Client: What is the target?

Consultant: A bacterial protein containing a TetR-type helix-turn-helix domain. The site is mostly helical, with nonpolar side chains flanked by charged ones.

Client: The target sequence is: MSPKIVDKEAKKREIIQAAIQMFAQNGIAKTKMIDIAQTAKIGKGTIYEYFHSKDDIFGQAFQHFYKDMQTILEKAITATDDPVEKLRLLFNISFSEFLESSGDLAKIIMDFWAEGMRNKDEKILGIINLKQIYAEYRFLISNILKEGIQKGVFKEVDTMSLAAILIAAMDGVTLQWIMEKDLLNIRQISNVLLDVLLDGIKK

The starting minibinder is: GDNILIKIEKLLAKQEFEILRALVKGKKFSKEDKEKYMKEIDEFSKKNKKIKNGDDIEKLFKEVDELFKKIKS

Backbone model:
Amino acid sequence: MSPKIVDKEAKKREIIQAAIQMFAQNGIAKTKMIDIAQTAKIGKGTIYEYFHSKDDIFGQAFQHFYKDMQTILEKAITATDDPVEKLRLLFNISFSEFLESSGDLAKIIMDFWAEGMRNKDEKILGIINLKQIYAEYRFLISNILKEGIQKGVFKEVDTMSLAAILIAAMDGVTLQWIMEKDLLNIRQISNVLLDVLLDGIKK
Amino acid sequence: GDNILIKIEKLLAKQEFEILRALVKGKKFSKEDKEKYMKEIDEFSKKNKKIKNGDDIEKLFKEVDELFKKIKS
Repeated sequence: MSPKIVDKEAKKREIIQAAIQMFAQNGIAKTKMIDIAQTAKIGKGTIYEYFHSKDDIFGQAFQHFYKDMQTILEKAITATDDPVEKLRLLFNISFSEFLESSGDLAKIIMDFWAEGMRNKDEKILGIINLKQIYAEYRFLISNILKEGIQKGVFKEVDTMSLAAILIAAMDGVTLQWIMEKDLLNIRQISNVLLDVLLDGIKK
Repeated sequence: GDNILIKIEKLLAKQEFEILRALVKGKKFSKEDKEKYMKEIDEFSKKNKKIKNGDDIEKLFKEVDELFKKIKS
């Protein structure tokens, strides 16, 4: 039997996958490192060679996901010079099949954040810096709106306020969708919101 | 479901395909060049549907990123 060569990055992915599965099934609070190790079919000592805690596992997974999302958003805003198309691409990212298929991840993020808020756990709130994430997303949306205003495509509006409203709508639809997936058509909701927005702000 | 991480990565790839299509549409390419690029993007989508492991999806992301940079320049 050939000796196994351990690829540390592949092992990290296996552990992260097991952790996300456990978080989705039991919630973050009830999941322990030993549960994750058992699901990943590794020893408890082995898991600590890669991660310090379940919070560390989720934090590294989230940081990687967030960087991927930032890359996608940057590609979307640089793929076109048309601010209307920038909004359309942004809505596709925010409301599309991605949301439906990543709903387990959204639930885990909400669970993690709610646990931090409920217990006033500053370490957990620091791992997912929701204030900074919202600020960056508001800035991104506001800049698209400002571009449209400067090009004469959009009416004068308070761009930061509108950005905050759009983020609130996305969050609110996500929450309703999580609770009643069969009732809501995410694609249809996205189209309706985008159409109403554009009717309201296009010159 | 099964490999949640792979599932998420495949969904991110789908978003990149849509962005890539938008980039192609916005460029002043010939009809033939647009059709060629759209076919390349369709092949990415076909590959994505069949992917079951992290190495293959990372390879696809690199190919997509390379095409995006090529068309954008």

How do they meet?

Consultant: The binder's first helix lies across target residues including Phe65, Ile72, Ile93 and Phe98, while its third helix reaches the target's Lys75. Every structure and binding outcome here is computed, not measured. The best design so far is the template, and each candidate is built on it and compared with it.

Client: What does Q15A do to the binder?

Consultant: It ranks far worse. Gln15 rests against the target's Ile93 and hydrogen bonds to Ser96. Alanine cannot make that bond, and the candidate has no reliably predicted binding mode.

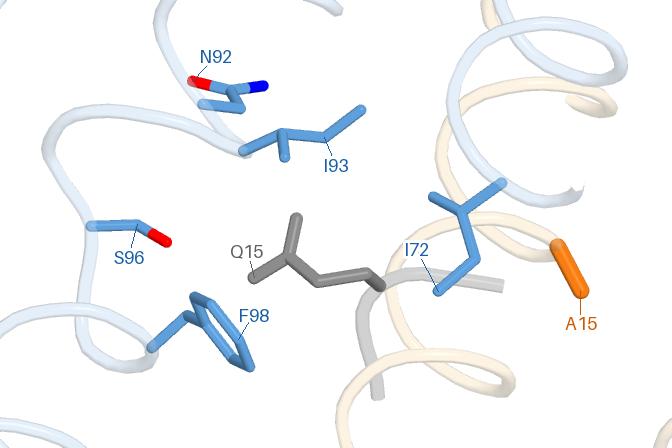
Q15A, overlaid on the template's pose near target Ile93 and Ser96, with the old side chain gray, the new one orange and target residues blue. These views use one predicted model apiece and draw its polar contacts as dashes; the text counts only contacts that most of the models share.

Client: And Q15L?

Consultant: Also far worse in rank, with the placement again uncertain. Leucine restores bulk but no polar group, so the Ser96 bond may matter in this template.

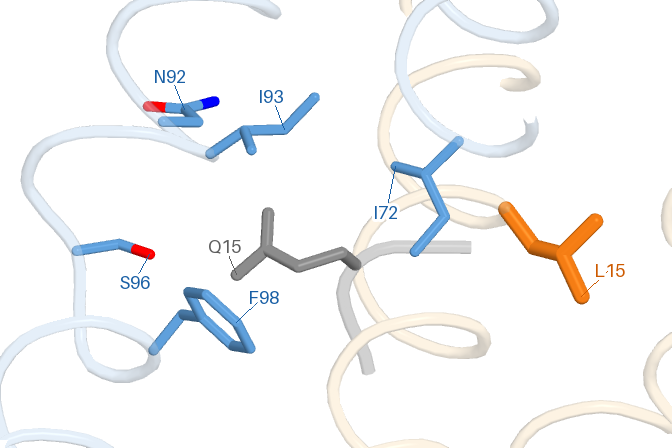
Q15L, overlaid on the template's pose near target Ile72, Ile93 and Ser96.

Client: What about E9D+K72T?

Consultant: A much weaker binder is expected. Glu9 forms a salt bridge with the target's Arg13, while Lys72 only grazes its Thr78. The shorter aspartate might strain that bridge, but without a dependable structure or separate mutations, neither can be blamed.

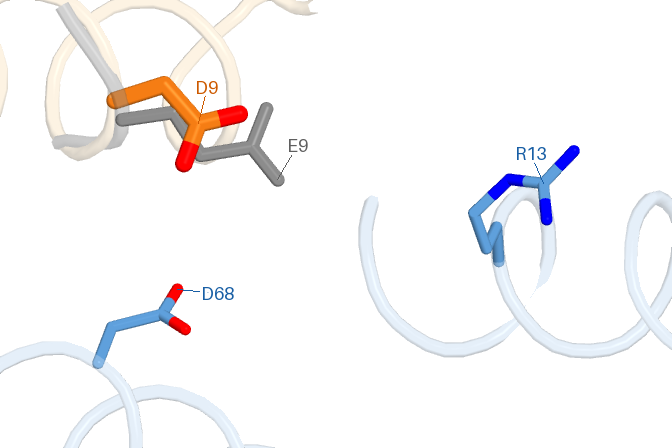
E9D beside target Arg13 and Asp68.

Client: F68M, in the third helix?

Consultant: That ranks far worse. Phe68 leans against the target's Lys75, and no trustworthy arrangement emerges with methionine. This one contact hardly explains so large a drop.

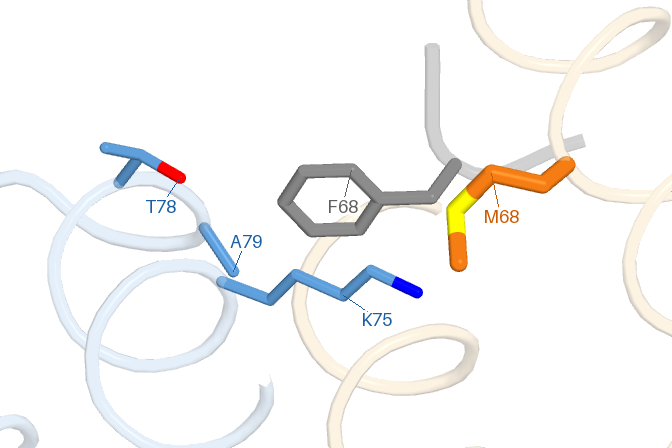
F68M near target Lys75, Thr78 and Ala79.

Client: How does E16D fare?

Consultant: Predicted binding is far weaker. Glu16 touches the target's Ile72 and pairs with Lys75. Aspartate keeps the charge but may lack the reach, though the complex is too uncertain to show this.

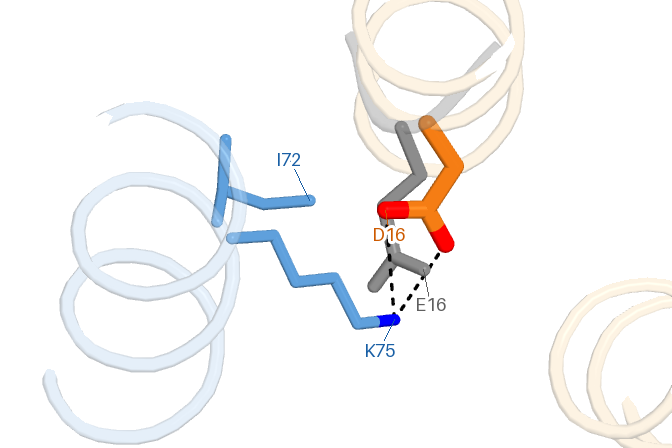
E16D beside target Ile72 and Lys75.

Client: And L11F?

Consultant: It ranks better and becomes the template. Leu11 contacts the target's Phe98 and Ser101; phenylalanine keeps both and adds Met69 and Glu97, probably filling this largely nonpolar patch more fully. The binder's Leu12 trades Phe98 for Met69, and its Gln15 gains Ile72.

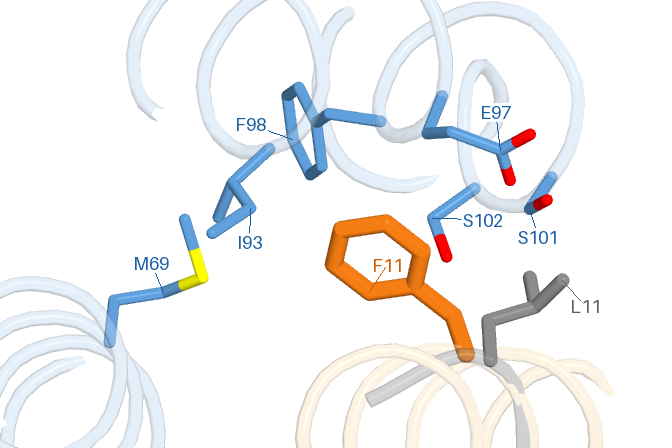
L11F among target Met69, Glu97, Phe98 and Ser101.

Client: What does A22M do?

Consultant: It is expected to make a stronger binder, and is carried forward. Ala22 just brushes the target's Ala79, whereas methionine settles against Ala79 and Leu89. Its long, flexible side chain plausibly covers nonpolar surface that alanine leaves open.

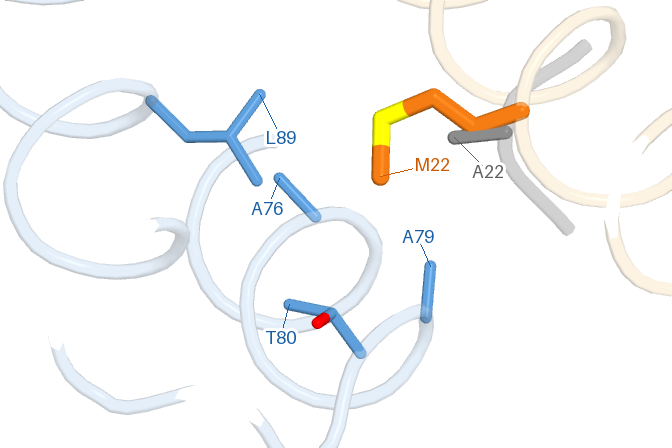
A22M near target Ala79, Thr80 and Leu89.

Client: K7Y?

Consultant: The candidate ranks far worse. Lysine and tyrosine both only skim the target's Ser101 and Ser102, so the contacts don't explain it. Losing a positive charge near the target's Asp104 is one possibility.

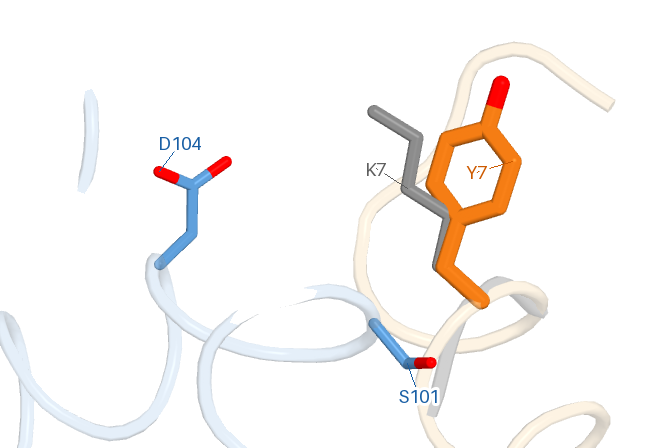
K7Y near target Ser101 and Asp104.

Client: What about Q15H?

Consultant: A weaker binder is expected. Gln15 now lies against the target's Ile72 and Ile93. Histidine keeps Ile93 and hydrogen bonds to Glu97, but gives up Ile72. The new polar contact apparently does not make up for the altered fit.

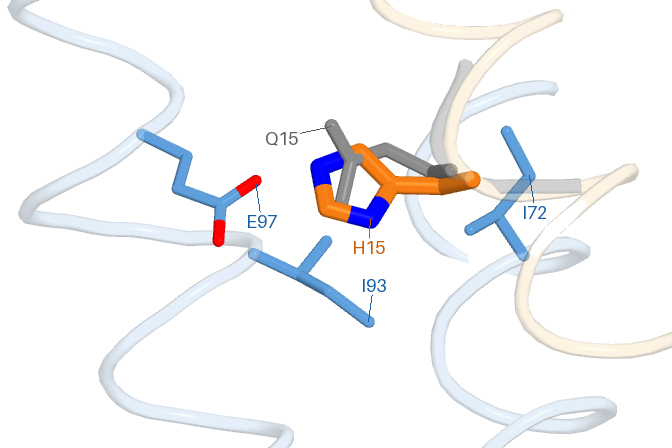
Q15H among target Ile72, Ile93 and Glu97.

Client: And G26N+K72E?

Consultant: The pair ranks better, and both join the template. Gly26 has no lasting contact with the target, while asparagine's amide hydrogen bonds to the backbone of its Ala79. Binder position 72 stays clear of the target with either charge. The new bond may help, but its effect cannot be separated from the charge reversal.

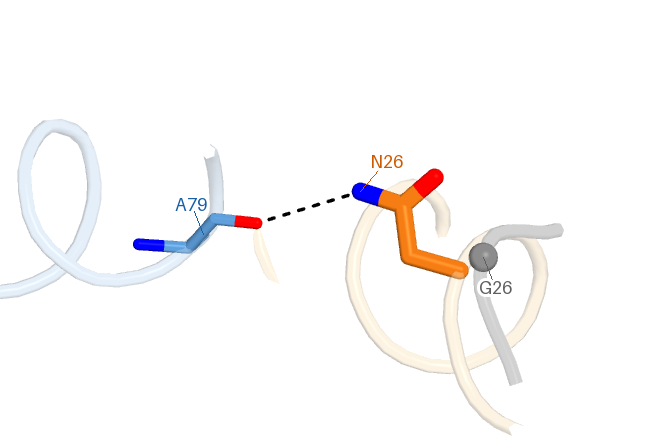
G26N beside target Ala79.

Client: How about I8W?

Consultant: It ranks about the same, so the template stays. Ile8 touches the target's Phe65 and Leu105; tryptophan adds Met69, Phe98 and a hydrogen bond to Asp68. However, the binder's Leu12 loses Phe65 and Met69, and Asn26 loses its backbone bond. The gains and losses may cancel.

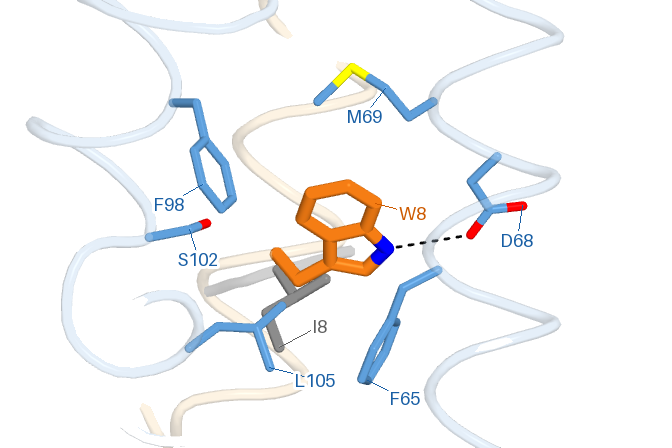
I8W among target Phe65, Asp68, Met69, Phe98 and Leu105.

Client: I4V+F11L?

Consultant: Far weaker binding is predicted, with no credible docking. In the template, Ile4 contacts the target's Ile20, Gln21 and Asp104, and Phe11 spans Met69, Glu97, Phe98 and Ser101. Both side chains shrink. The result agrees with the earlier preference for Phe11, though valine may contribute too.

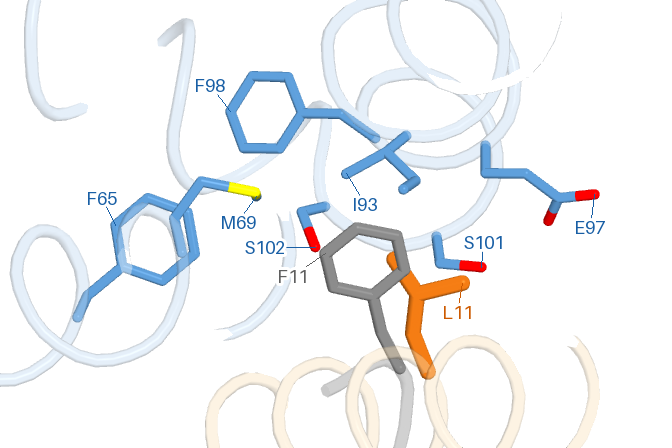
F11L among target Met69, Glu97, Phe98 and Ser101.

Client: What does L5W do?

Consultant: It leaves the ranking essentially level and is not kept. Leu5 lies against the target's Arg13 and Gln17. Tryptophan keeps Gln17 but exchanges Arg13 for Ile16, Ile20 and Ala61, while the binder's Asn3 rearranges its hydrogen bonds. There seems to be room for a ring, without a net benefit.

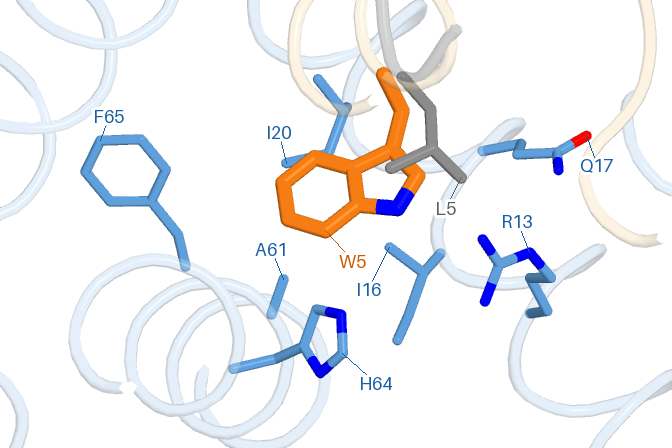
L5W near target Arg13, Ile16, Gln17, Ile20 and Ala61.

Client: And L12A?

Consultant: This one ranks worse. Leu12 nestles among the target's Phe65, Asp68, Met69 and Ile72, while alanine scarcely reaches Ile72. That probably leaves a gap in the nonpolar center of the interface.

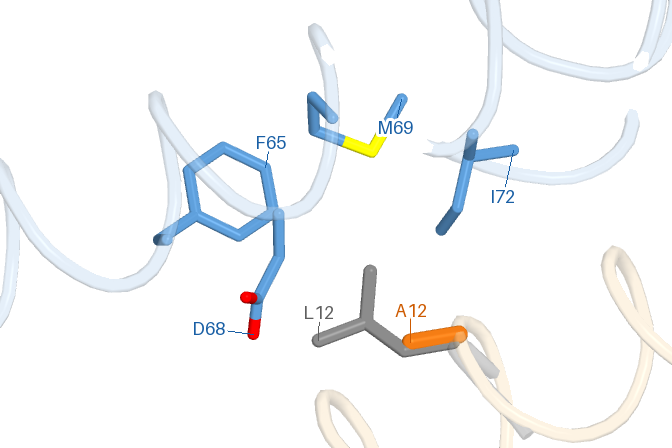
L12A among target Phe65, Asp68, Met69 and Ile72.

Client: What about Q15A+F29L?

Consultant: A stronger binder is expected, and it takes over as the template. Ala15 retains glutamine's contacts with the target's Ile72 and Ile93, and loop position 29 has no persistent target contact before or after. The binder's Phe11 gains Phe65 and Ile93, and Lys7 pairs with Asp104, although Glu16 loses Ile72.

Client: Why does Q15A behave differently here?

Consultant: Gln15 had already lost its Ser96 bond, so alanine may cost less now, and may let the helix sit closer. F29L could also be responsible, so neither mutation gets sole credit.

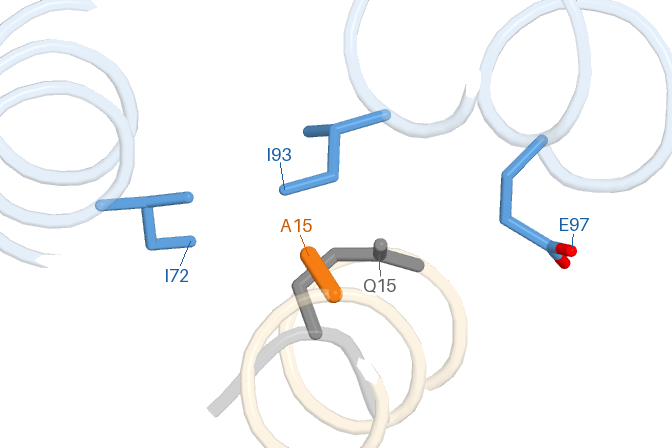
Q15A near target Ile72, Ile93 and Glu97.

Client: And F68M on this template?

Consultant: Its rank is roughly unchanged, and Phe68 stays. Methionine lies against the target's Lys75 as phenylalanine does, and the binder's Asn26 gains a hydrogen bond to Thr80. The starting design may simply have been less able to absorb this mutation.

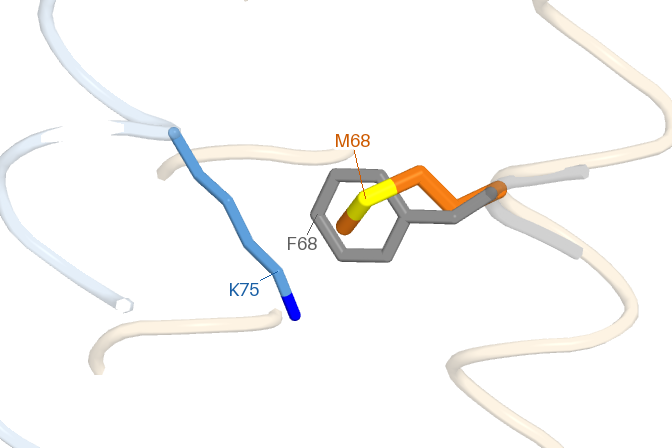
F68M beside target Lys75.

Client: What does F11W do?

Consultant: It ranks worse and is dropped. Tryptophan keeps all of phenylalanine's target contacts and adds a hydrogen bond to the backbone of Ile93. Despite some gains elsewhere, the binder's Leu12 loses Phe65 and Met69, and Leu5 loses Arg13. The larger ring may displace its neighbors.

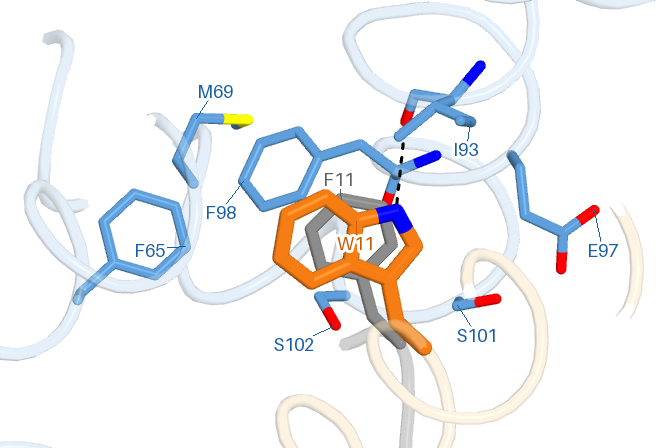
F11W among target Phe65, Met69, Ile93, Glu97, Phe98 and Ser101.

Client: Which design is best overall?

Consultant: The one carrying L11F+Q15A+A22M+G26N+F29L+K72E. It ranks far better than the start and has a confidently predicted interface, though real binding is unknown.

Its sequence is: GDNILIKIEKFLAKAEFEILRMLVKNKKLSKEDKEKYMKEIDEFSKKNKKIKNGDDIEKLFKEVDELFKKIES

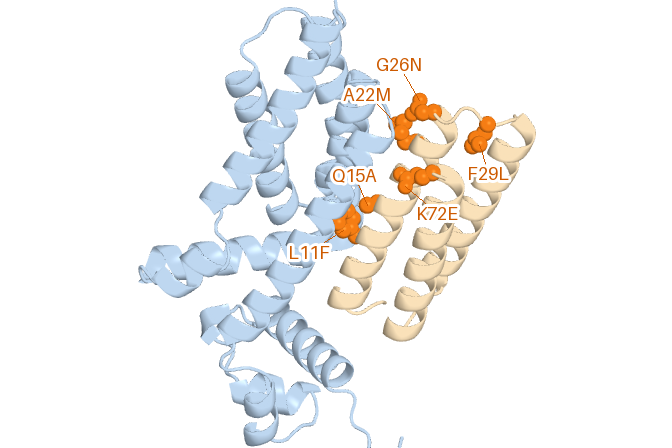
The final complex, with the target pale blue, the binder pale orange and side chains that differ from the start as orange spheres.

Client: So what does this target want from a binder?

Consultant: The predictions favor a helix with a well-fitted nonpolar face. Binder position 11 prefers phenylalanine to leucine or tryptophan, against the target's Phe65, Met69, Ile93 and Phe98. Leu12 supplies bulk beside it, Ile19 covers the target's Ile72 and Ala76, and Met22 extends to Ala79 and Leu89. Alanine suits position 15 in the final setting, but not in the starting one.

Polar partners line the edges. The binder's Glu9 pairs with Arg13, Glu16 and Asp65 with Lys75, Lys7 with Asp104, Lys14 with Glu97 and Lys25 with Glu85, while Asn26 bonds to Ala79's backbone. Most of these are not tested singly.

The predictions disfavor shrinking Leu12, tyrosine at 7 and, in the templates tried, aspartate at 16 or leucine or histidine at 15. Tryptophan at 5 or 8 brings no advantage, and added contacts seem to be worth little when they cost neighboring residues theirs.